# Side-chain changes in a minibinder against a cyanobacterial WD40 repeat protein

The target is a WD40 repeat domain-containing protein from Cyanophyceae, possibly a single domain of it, with the sequence: MSSAKPKFAKSWRCSLSDYVTALAWSPDGAWLGAATAAGEVGLGQESAAWRMLRLADGQAINALGFSADGEWLAVGGQSGEVLVWSVQSPESDPAWAQVYAGAWIDRLAWHPTQPQLAYAVGPQVQIWNIPKNEKIAELDFADSSVLHLAWHPTGSHLAASGHSGIKVWSAEHWADPHQAIAVPGASLHCAWSADGRYLGSGNLDRTLTVAEWNSPPPWLMQGFPGKVRQVAWSALNTPSGSPLIAAACIEGITVWERQGRGWQSRVLEHHRQRVNAIAFQPNSDLLAAVGQDGVVTLWEQGKTLLQTIKFPQEACSAVAWHPQDQSFTVAGSMGMMMTWQPAQSTKGFG

The starting design is a minibinder of 94 residues: MKEILKLLKAIKKAKGEEKKKLLKETPAEIMAELAGKAPTLDQLEDFMIYAKEFIDISNELLKKETEELNKIKDKFVDELKKYIKEAEKKDKKN

In silico complex, binder last:
Amino acid sequence: MSSAKPKFAKSWRCSLSDYVTALAWSPDGAWLGAATAAGEVGLGQESAAWRMLRLADGQAINALGFSADGEWLAVGGQSGEVLVWSVQSPESDPAWAQVYAGAWIDRLAWHPTQPQLAYAVGPQVQIWNIPKNEKIAELDFADSSVLHLAWHPTGSHLAASGHSGIKVWSAEHWADPHQAIAVPGASLHCAWSADGRYLGSGNLDRTLTVAEWNSPPPWLMQGFPGKVRQVAWSALNTPSGSPLIAAACIEGITVWERQGRGWQSRVLEHHRQRVNAIAFQPNSDLLAAVGQDGVVTLWEQGKTLLQTIKFPQEACSAVAWHPQDQSFTVAGSMGMMMTWQPAQSTKGFG
Amino acid sequence: MKEILKLLKAIKKAKGEEKKKLLKETPAEIMAELAGKAPTLDQLEDFMIYAKEFIDISNELLKKETEELNKIKDKFVDELKKYIKEAEKKDKKN
């Protein structure tokens, strides 16, 4: 009999002072970045004191991410600021900043290989080369606010989502969209599969869209009890040759698997309140989900419940898998952050 | 929620004073939807999505009006400079 995957055990913890809105690991796994609804931005390592790059000022930071080379940490928030720090020389002052007074900068995305930052300002997208301080492009989504951004894994295209759908620009021609994908209502969250073959969209109108790149028409999955607020693709393919896509909707998680000419779903039932975040482990099909109910669930193959973890005394707001060591960090509504790692063998220790 | 989405779409199409009227009504419509029931956190997130659209539309209008006002100011200054130059020419001739 093959053994089940090992369960996860507590590793380390730290705290910020307010609702953690964003959480990410640097690509080399050396740094954890986090931001709060109070405007804190912190940068830390497992065993070291956290560095506060930005103190609380009451203006939420809702977007945070590391450049692909790990050299830059960017945030965006309700103050209208976009701030970028050098990770190697993290000082209190940002190395790069822009201010868009009155705007909420809720979404940003780093190019997968270049130090190019895309971020949304209302119905527009700005793209900058950060170390050169050079604007590369200004895209006009036009139809509405941009609600999410996603670079194709090769960096060849950028997807922007909003009301009425998704527009995709080619990096070789920023002037006009290369393609538009209509969705019901608004596209709230979009993500490319790791192989760049699929673009998934969680929609306000209680649907999930899956578009196969350059192969219209897209699939439309219906029957959700509410908006689909987040999607996530597995890193591993099923025997179908396609990855899994997970969708978070209220307290439910659905996982969709390619079968024949369509997609078949299964429902992962466990959470009793809204699922706030989902993420697949890198190089794996292990799914983590965290909820307003203060519960973390882990699902092998996005299917079999491996473990349920109670987060101490607060709701879970975010989850991030470490890029290499199979651990994950969960952040909470009151600032707690805790890391779990695969348990070592217990046969010698009880 | 469909009612708020219809309002936002109407705002995008509207021009001039009708656009401003619809923008003024939008917060009240959002708050009326909230007051009608005890919303869940998921429903509050929906209202925040609409609030972001309202904010972004409002910011675009503000930017456009600021640009229009700057053009008016620049034109006024240019006309004044012309008057000053003509007055200076008349002084130099006598």
């Amino acid at each position: 009999m093959s053994s089940a995957k090992p369960k996860f055990a507590k590793s380390w913890r730290c705290s910020l002072s307010d609702y953690v809105t964003a959480l990410a690991w640097s690509p080399d796994g050396a740094w954890l970045g986090a931001a709060t609804a109070a405007g804190e931005v912190g940068l830390g390592q497992e065993s070291a004191a956290w560095r506060m790059l930005r103190l609380a000022d009451g203006q939420a930071i809702n977007a945070l991410g590391f450049s692909a080379d790990g050299e830059w940490l960017a945030v965006g928030g309700q103050s209208g600021e976009v701030l970028v720090w050098s990770v190697q020389s993290p000082e209190s002052d940002p190395a790069w900043a822009q201010v868009y007074a009155g705007a909420w900068i809720d979404r940003l995305a780093w190019h997968p290989t270049q130090p190019q930052l895309a971020y949304a300002v209302g119905p527009q997208v700005q793209i900058w080369n950060i170390p050169k301080n050079e604007k590369i492009a200004e895209l006009d989504f036009a139809d509405s606010s941009v609600l999410h951004l996603a670079w194709h894994p090769t960096g060849s295209h950028l997807a922007a989502s909003g009301h009425s759908g998704i527009k995709v620009w080619s990096a070789e021609h920023w002037a006009d969209p290369h393609q538009a994908i209509a969705v019901p209502g608004a596209s709230l969250h979009c993500a490319w599969s790791a192989d760049g073959r699929y673009l998934g969209s969680g929609n306000l109108d209680r649907t999930l869209t899956v578009a196969e790149w350059n192969s219209p028409p897209p699939w439309l999955m219906q029957g959700f009890p509410g908006k689909v607020r987040q999607v996530a693709w597995s890193a591993l393919n099923t025997p179908s040759g396609s990855p899994l896509i997970a969708a978070a909707c209220i307290e439910g998680i659905t996982v969709w698997e390619r079968q024949g000419r369509g997609w078949q779903s299964r429902v992962l039932e466990h959470h009793r309140q809204r699922v706030n975040a989902i993420a697949f482990q890198p190089n794996s099909d292990l799914l983590a989900a965290v909820g307003q109910d203060g519960v973390v669930t882990l699902w092998e193959q996005g299917k079999t419940l491996l473990q349920t973890i109670k987060f101490p005394q607060e709701a879970c707001s975010a989850v991030a898998w470490h890029p290499q060591d199979q651990s994950f960090t969960v952040a909470g509504s009151m600032g707690m952050m805790m890391t779990w790692q695969p348990a070592q063998s217990t046969k010698g220790f009880g | 929620m469909k009612e708020i989405l219809k309002l936002l779409k109407a705002i995008k199409k509207a021009k001039g004073e009708e656009k401003k009227k619809l923008l003024k009504e939008t917060p009240a419509e959002i708050m009326a939807e909230l007051a009608g029931k005890a919303p869940t956190l998921d429903q509050l997130e929906d209202f925040m999505i609409y609030a972001k659209e309202f904010i972004d539309i409002s910011n675009e209008l503000l930017k456009k009006e600021t640009e229009e006002l700057n053009k008016i100011k620049d034109k006024f200054v240019d006309e004044l400079k012309k008057y000053i130059k003509e007055a200076e020419k008349k002084d130099k001739k006598n």

The site consists mostly of target loops. One region is basic, with Lys227, Arg229 and Arg274. Tyr19, Trp104 and Leu204 offer aromatic and aliphatic surfaces, while Gln78, His163 and the stretch from Asp143 to Ser145 offer hydrogen-bonding groups. The starting binder meets the target mainly through helix 3. Nothing here has been measured, as every structure and every effect on binding is a computational prediction.

## 1. Met31Arg and Lys85Glu

With Met31Arg and Lys85Glu, the design ranks worse than the starting sequence, which remains the running best. Neither Met31 in binder helix 2 nor Lys85 in helix 4 has a stable target contact beforehand, yet the mutant cannot be placed on the target with confidence. One mutation puts a charge on a hydrophobic position and the other reverses a charge, but the contacts do not explain the decline.

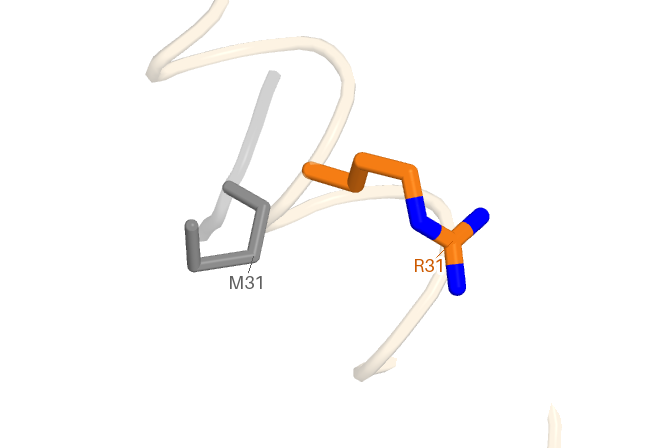
Met31Arg, with the old side chain in gray and the new one in orange; target residues, blue in these close-ups, are too distant to appear here. These views use one predicted model apiece and draw its polar contacts as dashes; the text follows the consensus of the predictions, so the two can differ.

## 2. Thr40Val and Leu41Asp

Thr40Val and Leu41Asp together send computed binding sharply up, and this design becomes the running best. Both lie in the binder loop leading into helix 3. Thr40 has no lasting partner, whereas the similarly sized but nonpolar valine packs against target Tyr19. Leu41 rests on target Gln292, while Asp41 instead uses its backbone to hydrogen-bond with target Arg274.

Elsewhere, binder Met31 now lies against target Gly102 and Trp104, and the backbone of binder Leu34 bonds to target Gln78. Packing is lost between binder Asp42 and target Arg274, and between binder Met48 and target Trp104. A nonpolar group beside an aromatic ring and an acid near a basic region plausibly seat the loop better, although neither mutation can be credited alone.

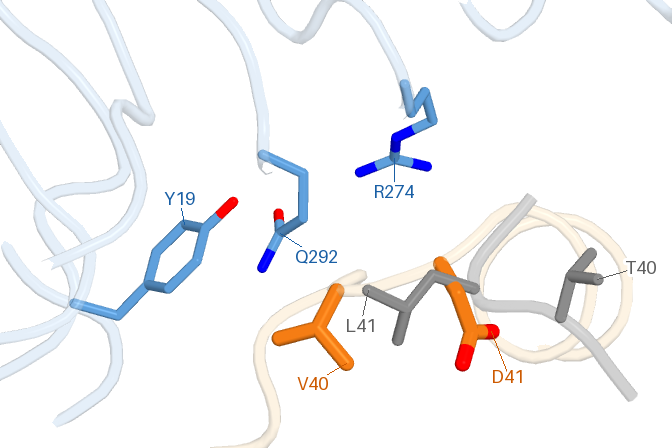
Thr40Val and Leu41Asp with target Tyr19, Arg274 and Gln292.

## 3. Pro39Trp and Glu45Trp

The design carrying Pro39Trp and Glu45Trp underperforms badly in silico and is set aside. In the running best, the backbone of binder loop residue Pro39 hydrogen-bonds to target Arg274. Glu45, in binder helix 3, forms salt bridges with target Lys227, Arg229 and Arg274. With the tryptophans, no reliable binding arrangement emerges. Lost charge pairing, a less constrained loop and added bulk could each contribute.

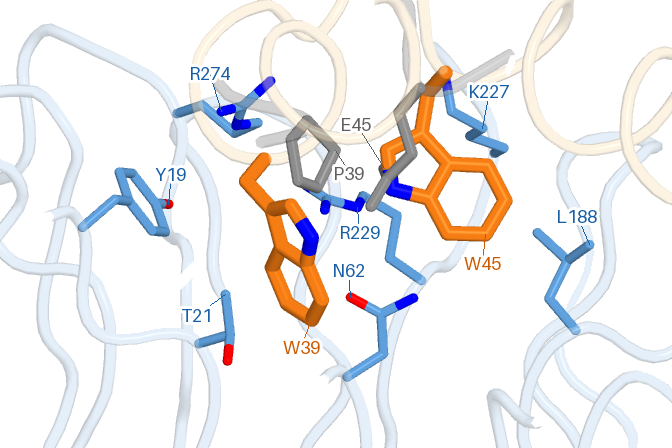
Pro39Trp and Glu45Trp among target residues including Tyr19, Lys227, Arg229 and Arg274.

## 4. Pro39Gly and Asp56Gln

For Pro39Gly with Asp56Gln, the predicted effect is strongly negative, and neither is kept. Asp56, in binder helix 3, sits against target Gly122 and Ser145 and hydrogen-bonds to the serine. The mutant's position on the target is uncertain. Glutamine may be too long for this close polar fit, and glycine may loosen a loop that proline holds in shape.

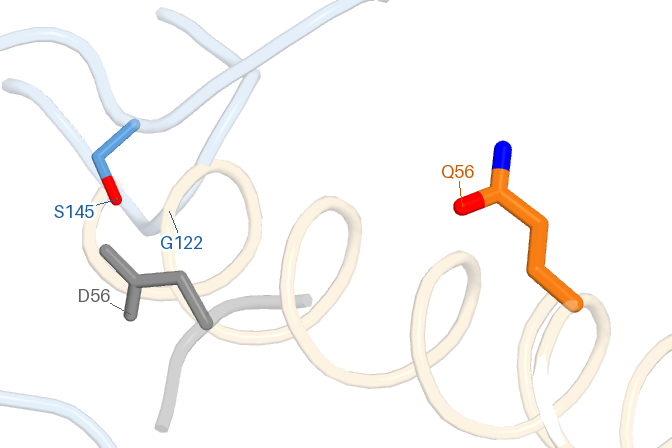
Asp56Gln beside target Gly122 and Ser145.

## 5. Ala35Ser and Ile57Met

Ala35Ser and Ile57Met leave computed binding essentially unchanged, so the running best stands. Binder loop residue Ala35 only grazes target Gly58, Gln59 and Gln78, and serine adds a hydrogen bond to the Gly58 backbone. In binder helix 3, Ile57 brushes target Asp143 and Ser144, while methionine packs against target Pro123 and Ser144. Meanwhile, binder Lys52 loses its packing with target Leu147. The new contacts may simply repay that loss and the cost of ordering a flexible side chain.

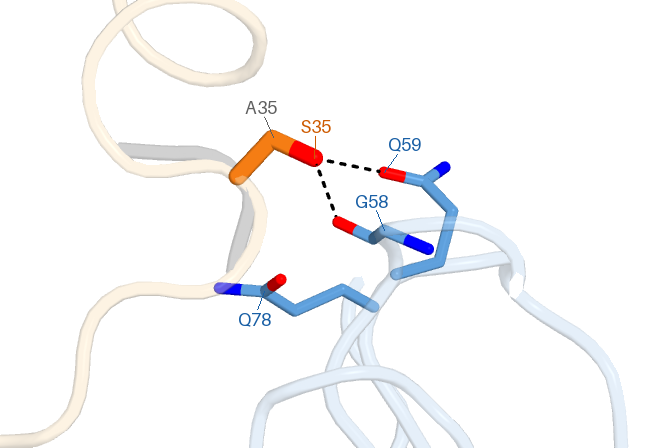
Ala35Ser with target Gly58, Gln59 and Gln78.

## 6. Tyr50Phe and Lys63Ser

A design with Tyr50Phe and Lys63Ser is far less likely to bind, by the model, and is dropped. Both positions belong to binder helix 3, where Tyr50 lies against target His163 and Leu204 and Lys63 only just reaches target Gln124. The mutant yields no dependable complex. Phenylalanine keeps the ring and the lysine contact is marginal, so the contacts do not readily explain so large an effect.

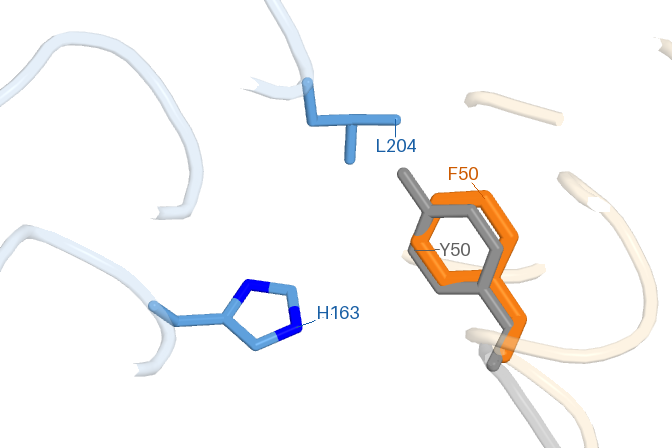
Tyr50Phe next to target His163 and Leu204.

## 7. Gly36Tyr

The single mutation Gly36Tyr ranks far worse than the running best, and glycine stays. The backbone of this binder loop residue hydrogen-bonds to the backbone of target Gly58 and to target Gln78. With tyrosine, the model no longer settles on a binding position. Glycine permits close approach and unusual backbone angles, and a large aromatic side chain probably interferes with one or both.

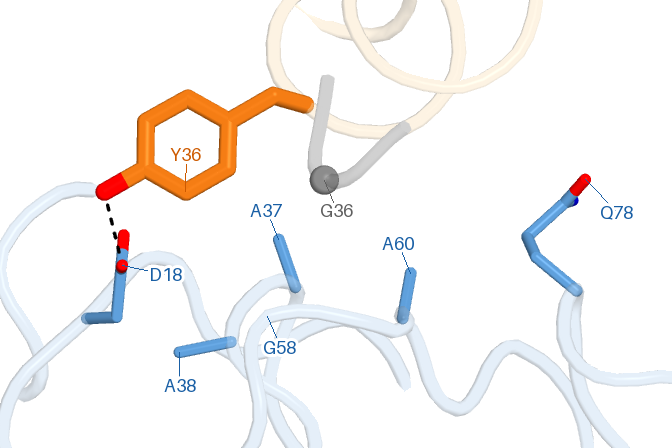
Gly36Tyr with nearby target residues, including Ala37, Gly58, Ala60 and Gln78.

## 8. Glu45Ile

With Glu45Ile alone, computed binding goes steeply down, and the mutation is discarded. Where the glutamate pairs with target Lys227, Arg229 and Arg274, isoleucine finds no stable partner, and the binder shifts on the target. Binder Val40 leaves target Tyr19, the backbone of binder Asp41 loses target Arg274, and binder Asp42 loses its salt bridge to target Lys227. This suggests that the glutamate anchors both the start of helix 3 and the preceding loop.

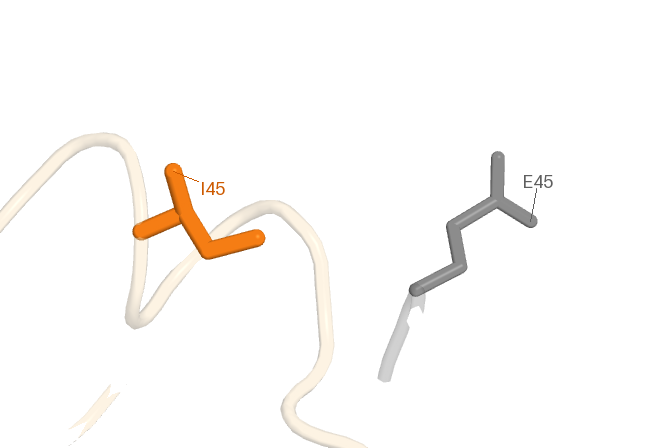
Glu45Ile in close-up, with no target residue drawn.

## 9. Met31Trp and Glu45Gln

Combining Met31Trp with Glu45Gln gives a design that underperforms by a wide margin in silico, leaving the running best in place. Binder Met31 packs against target Gly102 and Trp104, and tryptophan instead meets target Gln78, Ala103 and Trp104. Binder Gln45 hydrogen-bonds to target Arg274 but cannot form the glutamate's salt bridges.

Other contacts rearrange. Binder Pro39 and Asp42 gain packing with target Tyr19 and Arg274, respectively, and binder Asp46 gains a salt bridge to target Arg229. The backbone hydrogen bonds of binder Leu34 and Pro39 disappear, as does the salt bridge from binder Asp42 to target Lys227. Since glutamine nearly matches glutamate in shape, the missing charge is a likely cause, though the tryptophan may share responsibility.

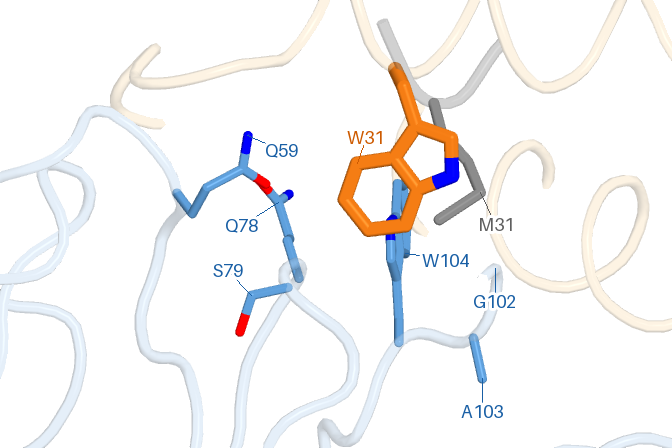
Met31Trp with target residues including Gln78, Gly102, Ala103 and Trp104.

## 10. Asp46Phe

Asp46Phe has a large negative predicted effect and is not carried forward. Asp46, in binder helix 3, lies against target Lys227 and forms a salt bridge with it. The phenylalanine design has no well-defined placement. A bulky nonpolar ring is presumably a poor substitute for a small acid beside this lysine.

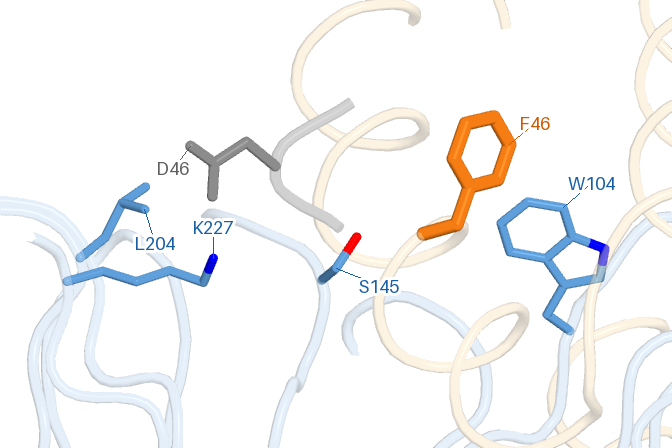
Asp46Phe with target Trp104, Ser145, Leu204 and Lys227.

## 11. Leu34Gln and Glu45Leu

Leu34Gln and Glu45Leu make the design much less likely to bind, by the model, so neither is retained. Leu34, in binder helix 2, rests on target Trp104 and bonds through its backbone to target Gln78. No trustworthy complex is predicted for the mutant. Glutamine may suit the tryptophan surface less well, and leucine, like the earlier replacements of binder Glu45, offers no charge to the target's basic residues.

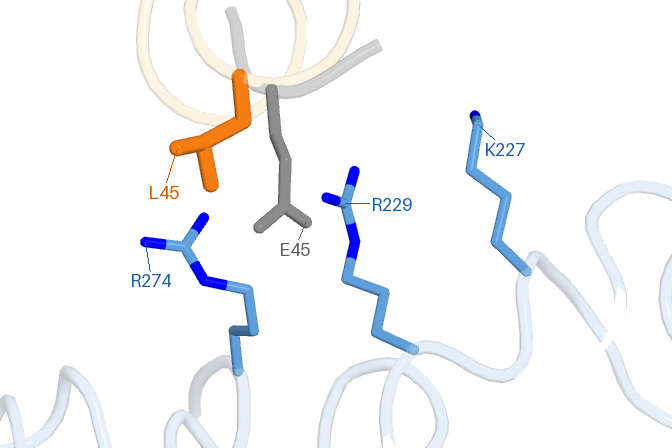
Glu45Leu with target Lys227, Arg229 and Arg274.

## 12. Lys81Glu

The Lys81Glu design outperforms the running best in silico and takes its place. Neither residue at this position in binder helix 4 keeps a contact with the target. Elsewhere, binder Ala51 gains packing against target Trp104. Binder Glu53 moves its packing from target Ser144 to Ser145 and hydrogen-bonds to target His163, which binder Tyr50 no longer packs against. The benefit appears indirect, perhaps arising from the binder's overall charge or from interactions among its helices.

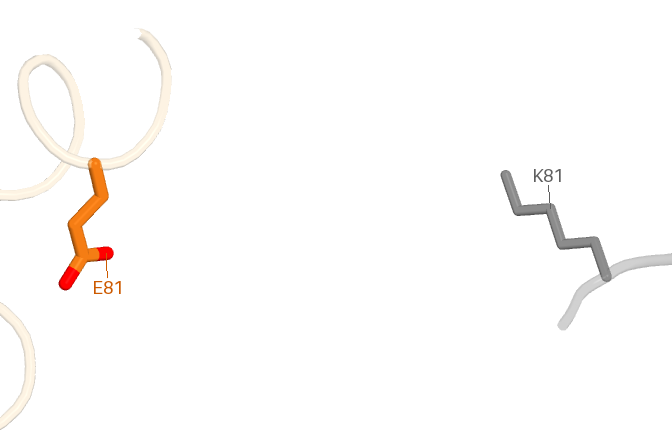
Lys81Glu, with no target residue near enough to be drawn.

## 13. Ile72Lys and Phe76Tyr

With Ile72Lys and Phe76Tyr, the design ranks better and becomes the running best. Both sit in binder helix 4. Ile72 packs against target Asp143, whereas lysine hydrogen-bonds to that residue's backbone. Phe76 rests on target His163, whereas tyrosine only skims target Ser144 and His163. Binder Lys52 also loses its packing with target Leu147. Lysine plausibly suits this polar, acidic loop better than isoleucine does, but its effect cannot be separated from that of the tyrosine.

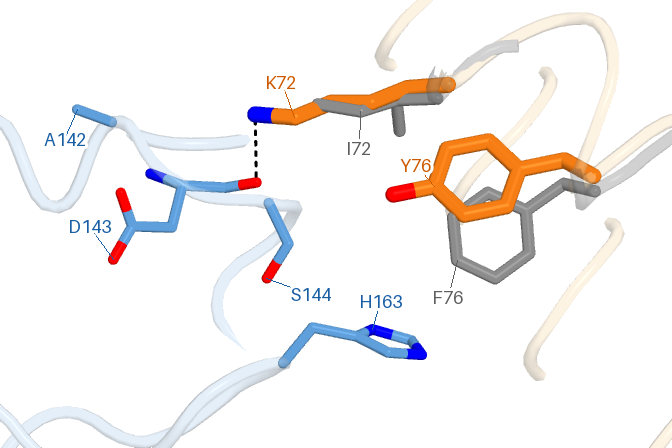
Ile72Lys and Phe76Tyr with target Ala142, Asp143, Ser144 and His163.

## The final design

The best design overall has the sequence: MKEILKLLKAIKKAKGEEKKKLLKETPAEIMAELAGKAPVDDQLEDFMIYAKEFIDISNELLKKETEELNKKKDKYVDELEKYIKEAEKKDKKN

It carries Thr40Val, Leu41Asp, Ile72Lys, Phe76Tyr and Lys81Glu. It ranks far better than the starting design, and its interface is predicted with confidence.

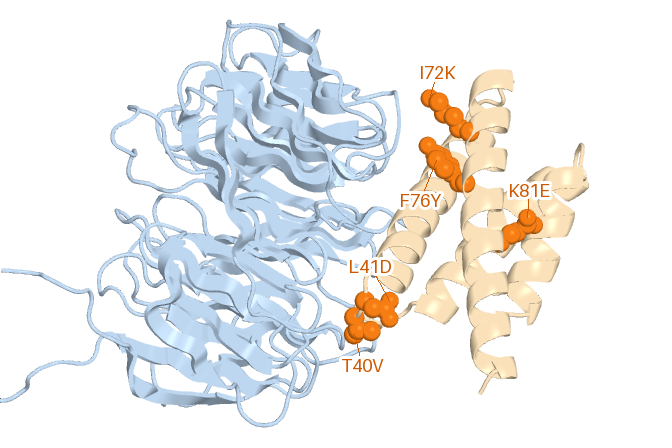
The final complex, with the target in pale blue, the binder in pale orange and the side chains that differ from the start as orange spheres.

## What the predictions favor

The predictions favor acidic binder residues at positions 42, 45 and 46, facing target Lys227, Arg229 and Arg274. Single mutations support this for Glu45 and Asp46. The preceding binder loop attaches largely through its backbone and fares best with Gly36 and Pro39 retained and with Val40 and Asp41 as a pair, the valine lying against target Tyr19.

In the modelled complex, binder Met31, Leu34, Ala51, Lys52 and Ile55 give target Trp104 a largely nonpolar surround, and binder Tyr50 covers target Leu204. Binder Glu53 and Asp56 supply hydrogen bonds to target Ser145. In binder helix 4, the predictions prefer Lys72 together with Tyr76, and Glu81 away from the interface.

The clearest changes to avoid are uncharged replacements for binder Glu45, a large nonpolar ring at position 46 and bulk at position 36. Replacing binder Met31, Leu34, Pro39, Tyr50, Asp56, Lys63 or Lys85 also accompanies lower computed binding, but only in paired mutations, so the individual importance of these positions is less certain.